The target was the bacterial ribonuclease P protein component.

Target sequence: MFPMVHRLRHEKDVARVLKSKKGAFDSACGIKMTPNGLAISRFSVVVGKKVSKSAVVRNRIRRQYREIIRLRIPLLSTGYDVLFLTAKPALTLDYAQKEAGLLRTLRKAGLLTASHSANPALPKNPVV

Starting minibinder: DEEDEMILLFFQLLLESDDSVEEIFKEFLEEYKKKFGSEKNFKKAFKGFGSLDNLFEVARFLI

The two are predicted to dock like this:
Amino acid sequence: MFPMVHRLRHEKDVARVLKSKKGAFDSACGIKMTPNGLAISRFSVVVGKKVSKSAVVRNRIRRQYREIIRLRIPLLSTGYDVLFLTAKPALTLDYAQKEAGLLRTLRKAGLLTASHSANPALPKNPVV
Amino acid sequence: DEEDEMILLFFQLLLESDDSVEEIFKEFLEEYKKKFGSEKNFKKAFKGFGSLDNLFEVARFLI
């Protein structure tokens, strides 16, 4: 779970992100983003039924991506509302593959700081 | 605003359905007509919003 101040929750803010042309896409995950005018960035992870009809499976995938992002919040650019999208290939990825793909997508979007873009720190604990 | 409502409706349909894009878009059009009147008004309004391309980018990724 993201800390409360880093949660992107309101529909009007999600709509504003969806209208933005800023983002990046990889095979299993994608990013849409827009400046928010705040000192911090806010994040949301979305897993739709096209990835899996099972709510249990969707919740596990959502938790895995949230953990990858949460551990890297200090390394991410501030002042953006960020929506993470997932596609069907996420269903077959293990945690390390999800992490690698998400980091690639964060780099493409320009959300990683330059000092950390080449070799971001590994997560301290894997999420099951 | 009307654009935000349409965007959120379409996004919600994309996430909640495993139907084809054609079926999702058809359902979206029917819901739009209930909220905003005719399909003709929708097509005219959507041509005036640059957000369609950004929304369809999301749709192509999700399906």
């Amino acid at each position: 779970m993201f800390p409360m101040v880093h949660r992107l929750r309101h529909e009007k803010d999600v709509a504003r992100v969806l209208k933005s042309k800023k983002g990046a896409f990889d095979s299993a995950c994608g990013i849409k983003m827009t400046p928010n005018g705040l000192a911090i960035s806010r994040f949301s992870v979305v897993v739709g039924k096209k990835v899996s009809k099972s709510a249990v499976v969707r919740n596990r995938i959502r938790r895995q991506y949230r953990e990858i992002i949460r551990l890297r919040i200090p390394l991410l650019s501030t002042g953006y509302d960020v929506l993470f999208l997932t596609a069907k290939p996420a269903l077959t990825l293990d945690y390390a593959q999800k992490e690698a793909g998400l980091l690639r997508t964060l780099r493409k979007a320009g959300l990683l700081t330059a000092s950390h873009s080449a070799n971001p720190a590994l997560p301290k604990n894997p999420v099951v | 605003d009307e654009e935000d409502e349409m965007i959120l409706l379409f996004f919600q349909l994309l996430l909640e359905s495993d139907d084809s894009v054609e079926e999702i878009f058809k359902e979206f059009l029917e819901e739009y007509k209930k909220k905003f009147g005719s399909e003709k008004n929708f097509k005219k309004a959507f041509k005036g919003f640059g957000s369609l391309d950004n929304l369809f980018e999301v749709a192509r990724f999700l399906i």

All structures and binding effects described here were predicted by computation, and none was measured.

## Design 1

Put simply, Q12K+L15I was predicted to make the starting binder stick to the target more tightly. In binder helix 1, L15 had rested against target V46 and G48. The β-branched isoleucine kept V46 and the backbone hydrogen bond to target K49, but let go of G48. Binder position 12 had no lasting contact before or after, so the contacts left the gain unexplained. This design became the current lead.

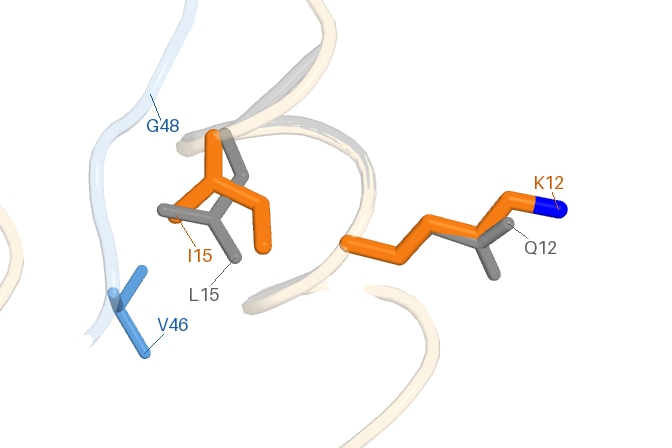
L15I and Q12K, with old side chains in gray, new ones in orange, and target V46 and G48 in blue. These views use one predicted model apiece and draw its polar contacts as dashes; the text goes by what most predictions agree on, which may be fewer bonds.

## Design 2

Within the binder, D18L+N54Y+E57I+I63T sharply decreased predicted affinity relative to the current lead. No reliable bound arrangement emerged. Binder D18 and E57 had formed salt bridges with target K53 and K32, N54 had hydrogen-bonded to the backbone of target K19, and I63 had touched target K50. Placing hydrocarbon where acids had met lysines was a plausible cause, though no substitution was isolated.

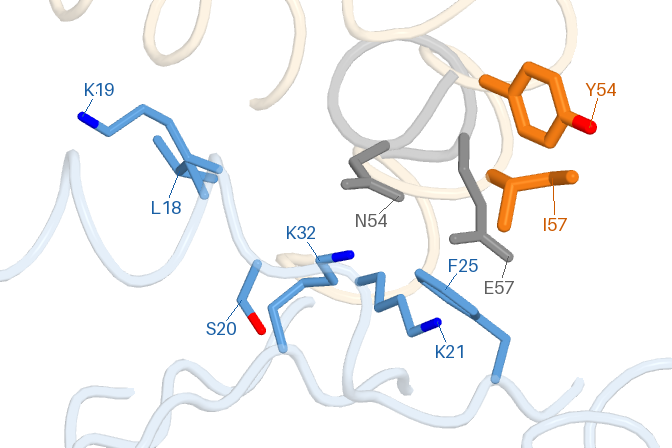
N54Y and E57I laid onto the earlier pose, near target K19, F25 and K32.

## Design 3

Carrying F11L+E16D+N54Y+E57P, the binder was severely impaired in modelled binding compared with the current lead. It could not be placed with confidence. Binder F11 had covered a hydrophobic patch of target L18, V46, L83 and L85, which leucine may have filled less fully. Proline removed the acid facing target K32 and, lacking a backbone NH, may also have distorted binder helix 4.

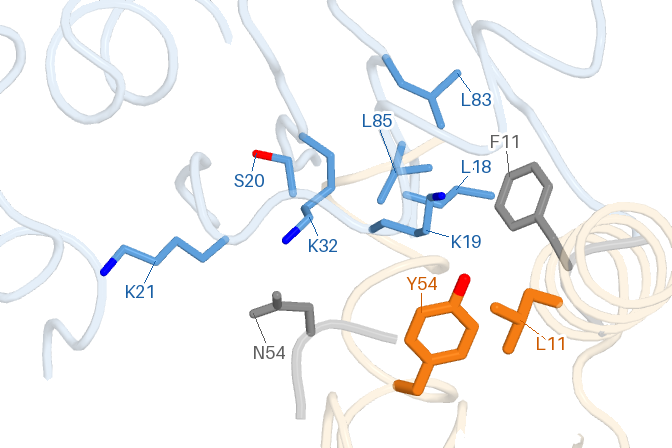
N54Y and F11L laid onto the earlier pose, near target L18, K19, L83 and L85.

## Design 4

Against the target, the D4E+F61W form was predicted to perform far worse than the current lead. Its position on the target was uncertain. Binder F61 had nestled among target F25, C29, G30, L85, T86 and A87, a site that a bulkier indole might fit poorly. D4E kept the charge that had paired with target K19, but the longer side chain could also have contributed.

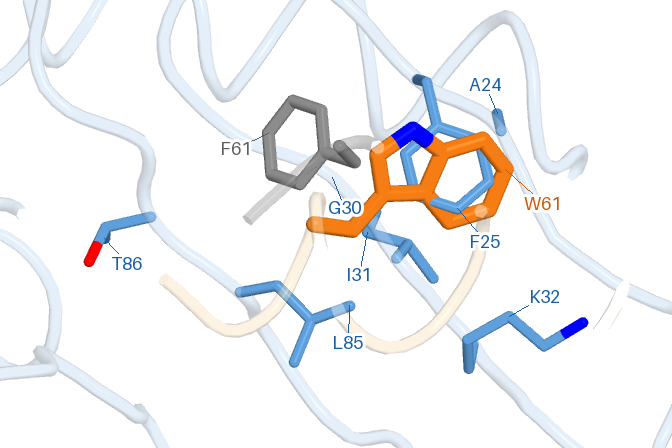
F61W laid onto the earlier pose, near target F25, G30, L85 and T86.

## Design 5

Put simply, D4T+F11Y+N54Y+I63Q made the modelled binder hold on more tightly than the current lead. Binder Y11 kept target L18 and L83 and traded V46 and L85 for V14, which binder L8 released. T4 lost the salt bridge to target K19, but neighboring binder E3 took it over. Y54 leaned on K19 without the former backbone hydrogen bond, and Q63 only grazed target K50.

No single substitution could be credited, but N54Y was evidently tolerated in this company. All four were carried forward.

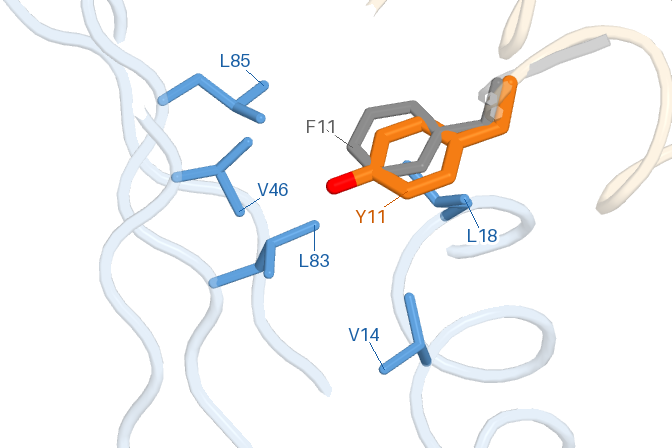
F11Y with target V14, L18, V46, L83 and L85.

## Design 6

The E16D+F46Q+G48K change increased the binder's computed affinity over that of the current lead. Binder residue 16 merely brushed target K49 as either acid, and positions 46 and 48 in helix 3 made no persistent target contact. These contacts did not explain the gain, which may have involved the binder's own fold or surface. All three substitutions joined the current lead.

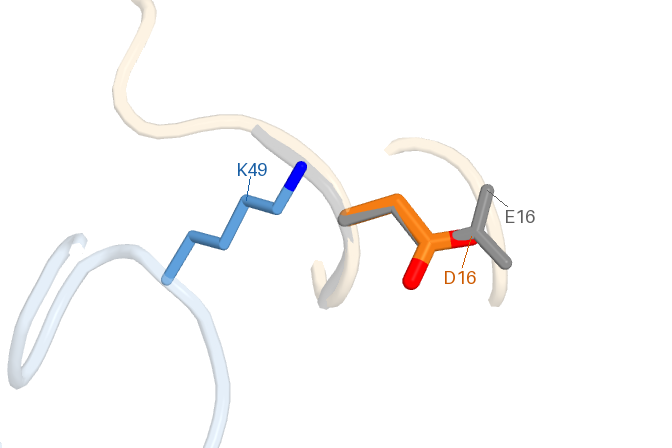
E16D beside target K49.

## Design 7

With L8Y+D18L+Y54F+F61W, predicted binding was greatly impaired relative to the current lead. Binder W61 shifted toward target A24, I31 and K32 and away from C29, T86 and A87. Binder L18 lay against target K49 and K53 but could not keep the K53 salt bridge, and binder K12 lost a bridge it had by then formed with target E11. Binder Y8 and F54 reached target V14 and L18, respectively. The new contacts apparently did not offset the displaced ring and lost charge pairs.

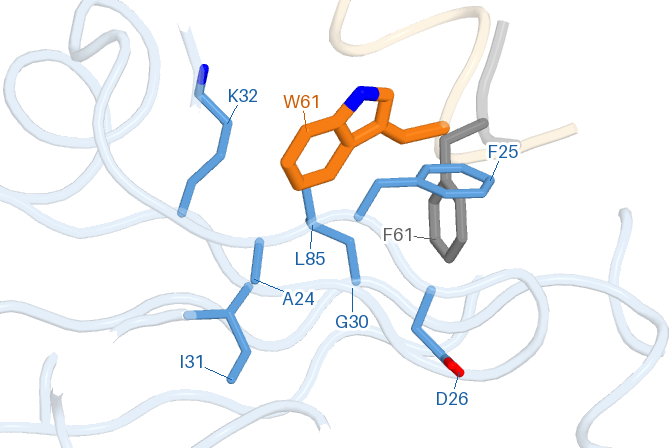
F61W with target A24, F25, G30, I31, K32 and L85.

## Design 8

The binder's F25L+K35R+F49Y form performed worse against the target than the current lead in the prediction. These positions, in binder helices 2 and 3, had no sustained contact with the target before or after. The interface offered no explanation, although altered packing within the binder was a possibility.

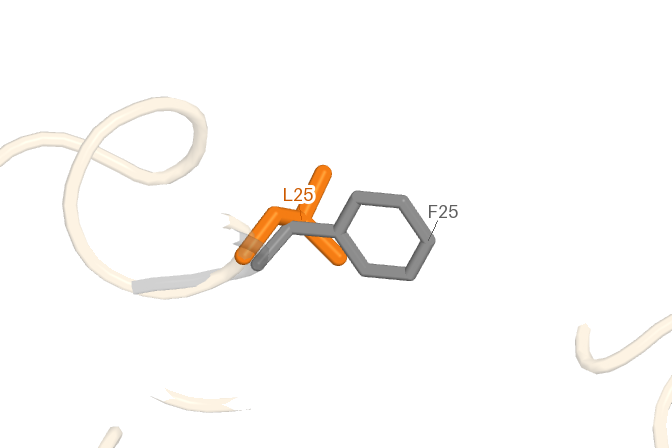
Binder F25L, with no target residue near enough to draw.

## Design 9

In short, I15W+D18E was expected to make the binder stick far less tightly than the current lead. Binder W15 kept target V46 and the backbone bond to K49, and also reached L85. E18 lay along target K49 and K53 without forming the aspartate's salt bridge, while binder S17 lost its backbone hydrogen bond to target K50. The larger side chains may have upset the loop's spacing, even with its charge conserved.

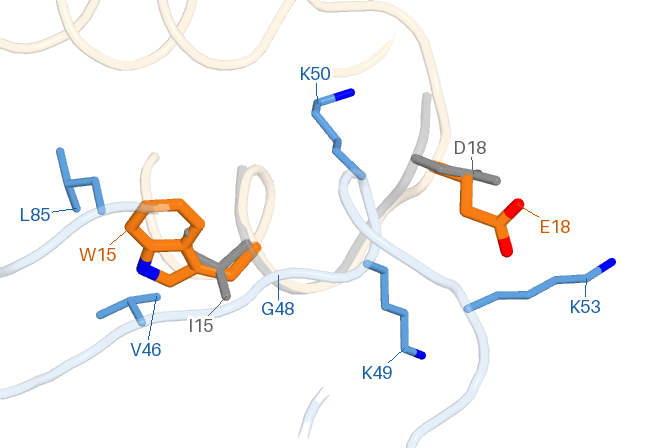
I15W and D18E with target V46, K49, K50, K53 and L85.

## Design 10

Within the binder, D19Y+I24Y+E57D+F61Q lowered predicted affinity far below that of the current lead. The shorter binder D57 hardly reached target K32, losing the salt bridge and the contact with target F25. Q61 hydrogen-bonded to the backbone of target D26 but gave up C29, T86 and A87. Binder Y19 kept its backbone bond to target K50, while S17 lost its own and Y24 stayed peripheral. Poorer anchoring of helix 4 seemed a likely cause.

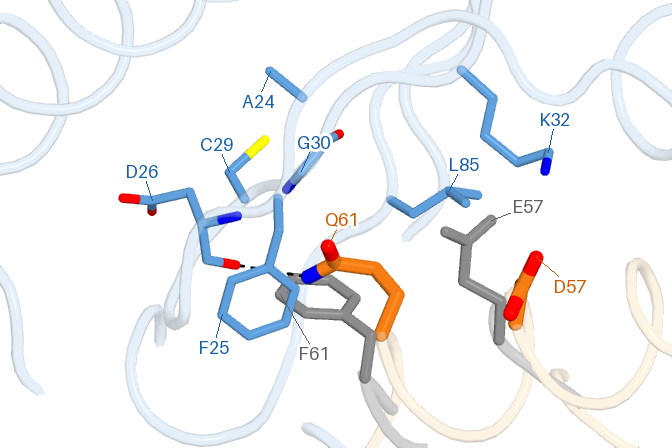
F61Q and E57D with target F25, D26, G30, K32 and L85.

## Design 11

Carrying F25L+L55I, the binder was essentially unchanged in predicted binding, and the current lead was retained. Neither binder position engaged the target steadily. Elsewhere, target K19 lost its contacts with binder E3 and I7 but gained a hydrogen bond from T4. The result pointed to K35R or F49Y as the cost in design 8, unless L55I compensated for F25L here.

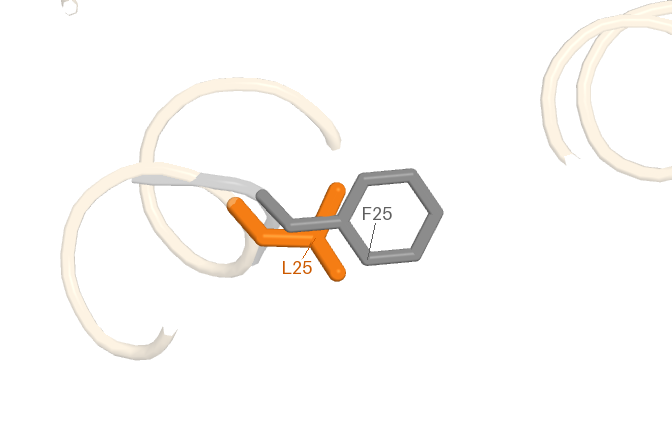
Binder F25L, with no target residue within drawing range.

## Design 12

Against the target, the L8K+Y54I+F61M+L62Q form was computed to fare far worse than the current lead. No dependable complex was obtained. Binder L8 had contacted target E11 and A15, Y54 had lain against target K19, and L62 had been marginal. Removing the rings at 54 and 61 while making both leucines polar probably stripped away too much well-fitted nonpolar surface.

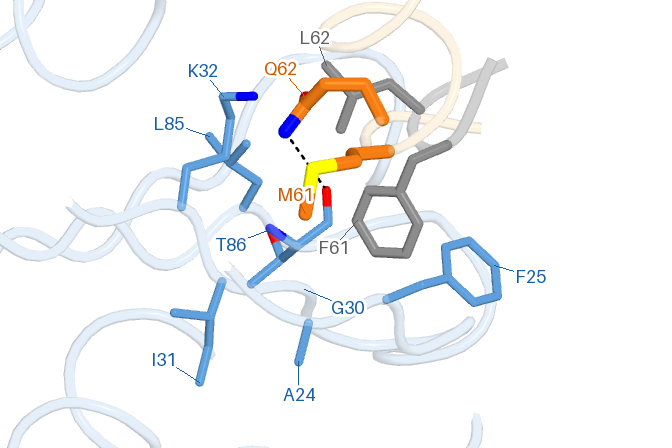
F61M and L62Q with target F25, G30, L85 and T86.

## Design 13

Put simply, E3L+T4M+I24V left the predicted grip much looser than the current lead's. The binding mode was unresolved. Leucine removed binder E3's salt bridge with target K19, whereas T4 and I24 had only skimmed the target. Design 11 had lost that bridge harmlessly, but there T4 supplied a hydrogen bond. Here neither position 3 nor 4 offered the lysine a polar side chain, which may have mattered.

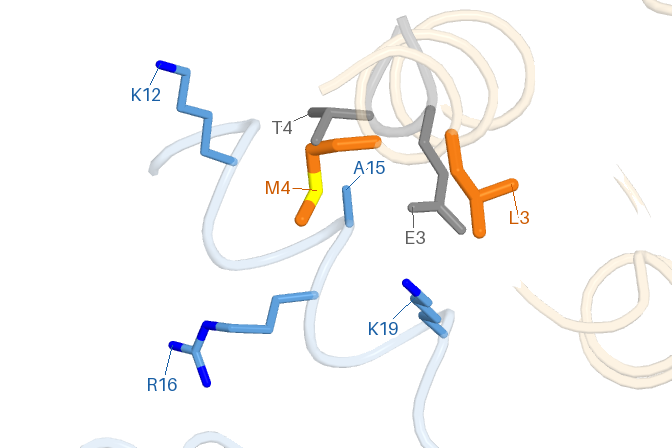
T4M and E3L with target K12, A15, R16 and K19.

## Design 14

The Y11M+L14D+V58G change greatly reduced the binder's modelled affinity compared with the current lead. No convincing placement was found. Binder Y11 had sat against target V14, L18 and L83, and V58 against target K32 and L85, so both substitutions probably thinned the hydrophobic center. L14 had scarcely met the target, but aspartate there, like glycine at 58, could have destabilized a helix.

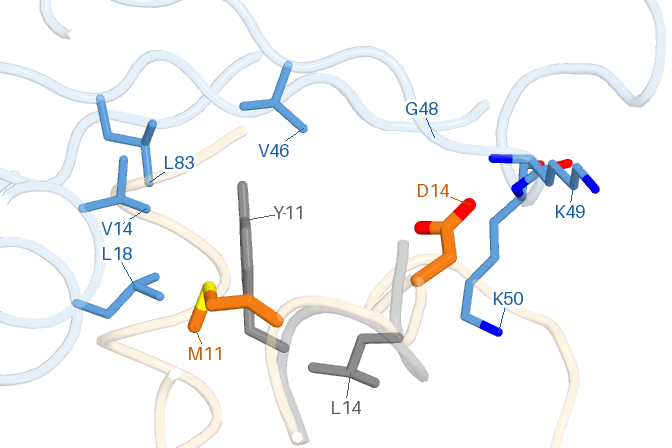
Y11M and L14D laid onto the earlier pose, near target V14, L18, K50 and L83.

## Design 15

Bearing E57I+V58Q, the binder was heavily impaired in computed binding next to the current lead. Binder I57 made no stable contact, forfeiting the salt bridge to target K32. Q58 hydrogen-bonded to that lysine and touched target F25, but left L85. Binder S17 and D19 also lost their backbone bonds to target K50, although I15 gained one. A neutral hydrogen bond seemed a poor exchange for a charge pair and nonpolar packing.

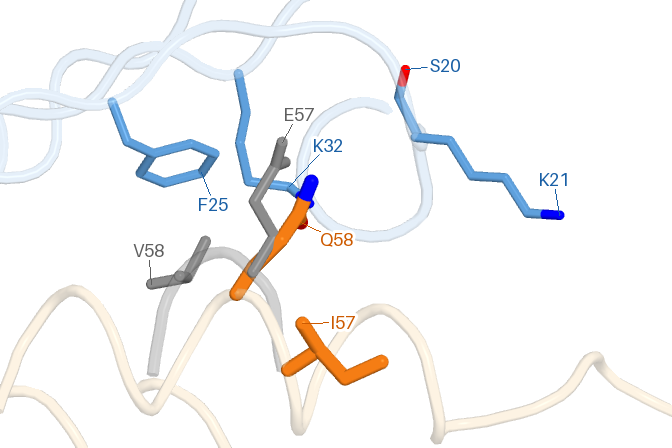
V58Q and E57I near target F25 and K32, with the old binder laid onto the new pose.

## Design 16

The E3T+V58D+F61Y+L62Q form was predicted to perform much worse against the target than the current lead. It settled into no trustworthy orientation. E3T removed the binder acid paired with target K19, and V58D put a charge where valine had met target L85. Burying a carboxylate is costly and may have contributed, but its effect could not be separated from the other substitutions.

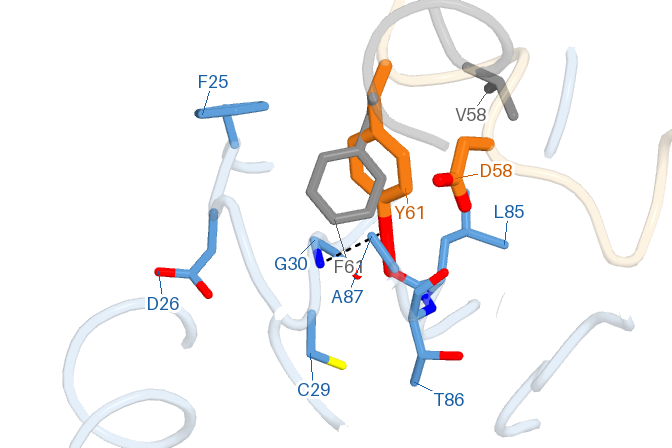
F61Y and V58D with target F25, C29, G30, L85 and A87.

## Design 17

Put simply, L8E+F61Y was predicted to make the binder stick less tightly than the current lead. Binder Y61 kept most of the phenylalanine's contacts, losing target T86 but hydrogen-bonding to the backbone of D26, C29 and G30. Binder E8 bonded to the backbone of target K12, yet sat close to the like-charged target E11, which lost its salt bridge with binder K12. Repulsion was a reasonable explanation, though a cost from tyrosine was not excluded.

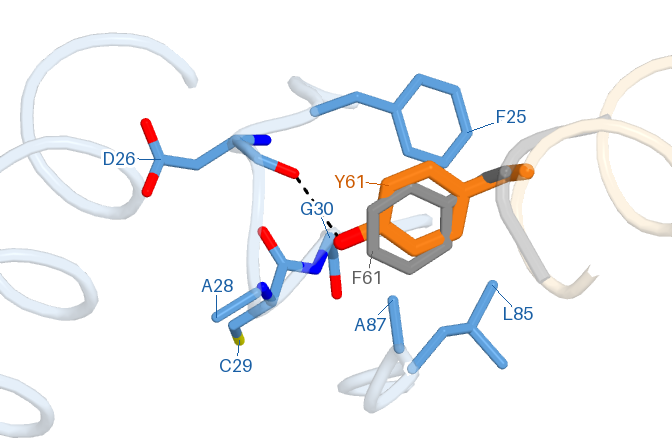
F61Y with target F25, D26, C29, G30, L85 and A87.

## Overall best design

Design 6 was the best, with a confidently modelled interface and far better predicted binding than the start. It carried D4T+F11Y+Q12K+L15I+E16D+F46Q+G48K+N54Y+I63Q.

Final sequence: DEETEMILLFYKLLIDSDDSVEEIFKEFLEEYKKKFGSEKNFKKAQKKFGSLDYLFEVARFLQ

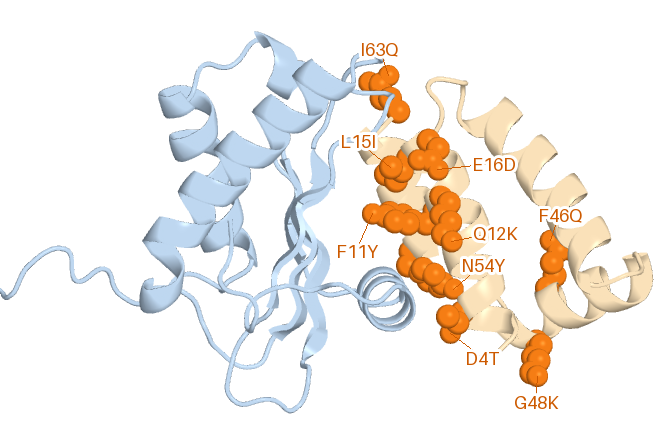
The final complex, with the target pale blue, the binder pale orange, and side chains differing from the start as orange spheres.

## What the predictions favored

The predictions favored a hydrophobic center supplied by binder helices 1 and 4. Aliphatic I7 and L8 met the target helix around A15, aromatic Y11 covered target V14, L18 and L83, and compact I15 met V46. On helix 4, Y54 rested on target K19, small nonpolar V58 on K32 and L85, and the phenyl ring of F61 among target F25, G30, L85 and their neighbors.

Around that center they favored complementary charges of suitable reach: binder E3 with target K19, binder K12 with target E11, binder D18 with target K53, and binder E57 with target K32. Backbone hydrogen bonds tied binder I15, S17 and D19 to the target's K49–K50 loop.

Because substitutions always came in groups, the things to avoid remained inferences. Predicted binding fell in every design that replaced binder L8, D18, E57, V58 or F61, even when one acid replaced another. The predictions also argued against a bulky ring at binder position 15, an acid beside target E11, and leaving target K19 without a polar partner.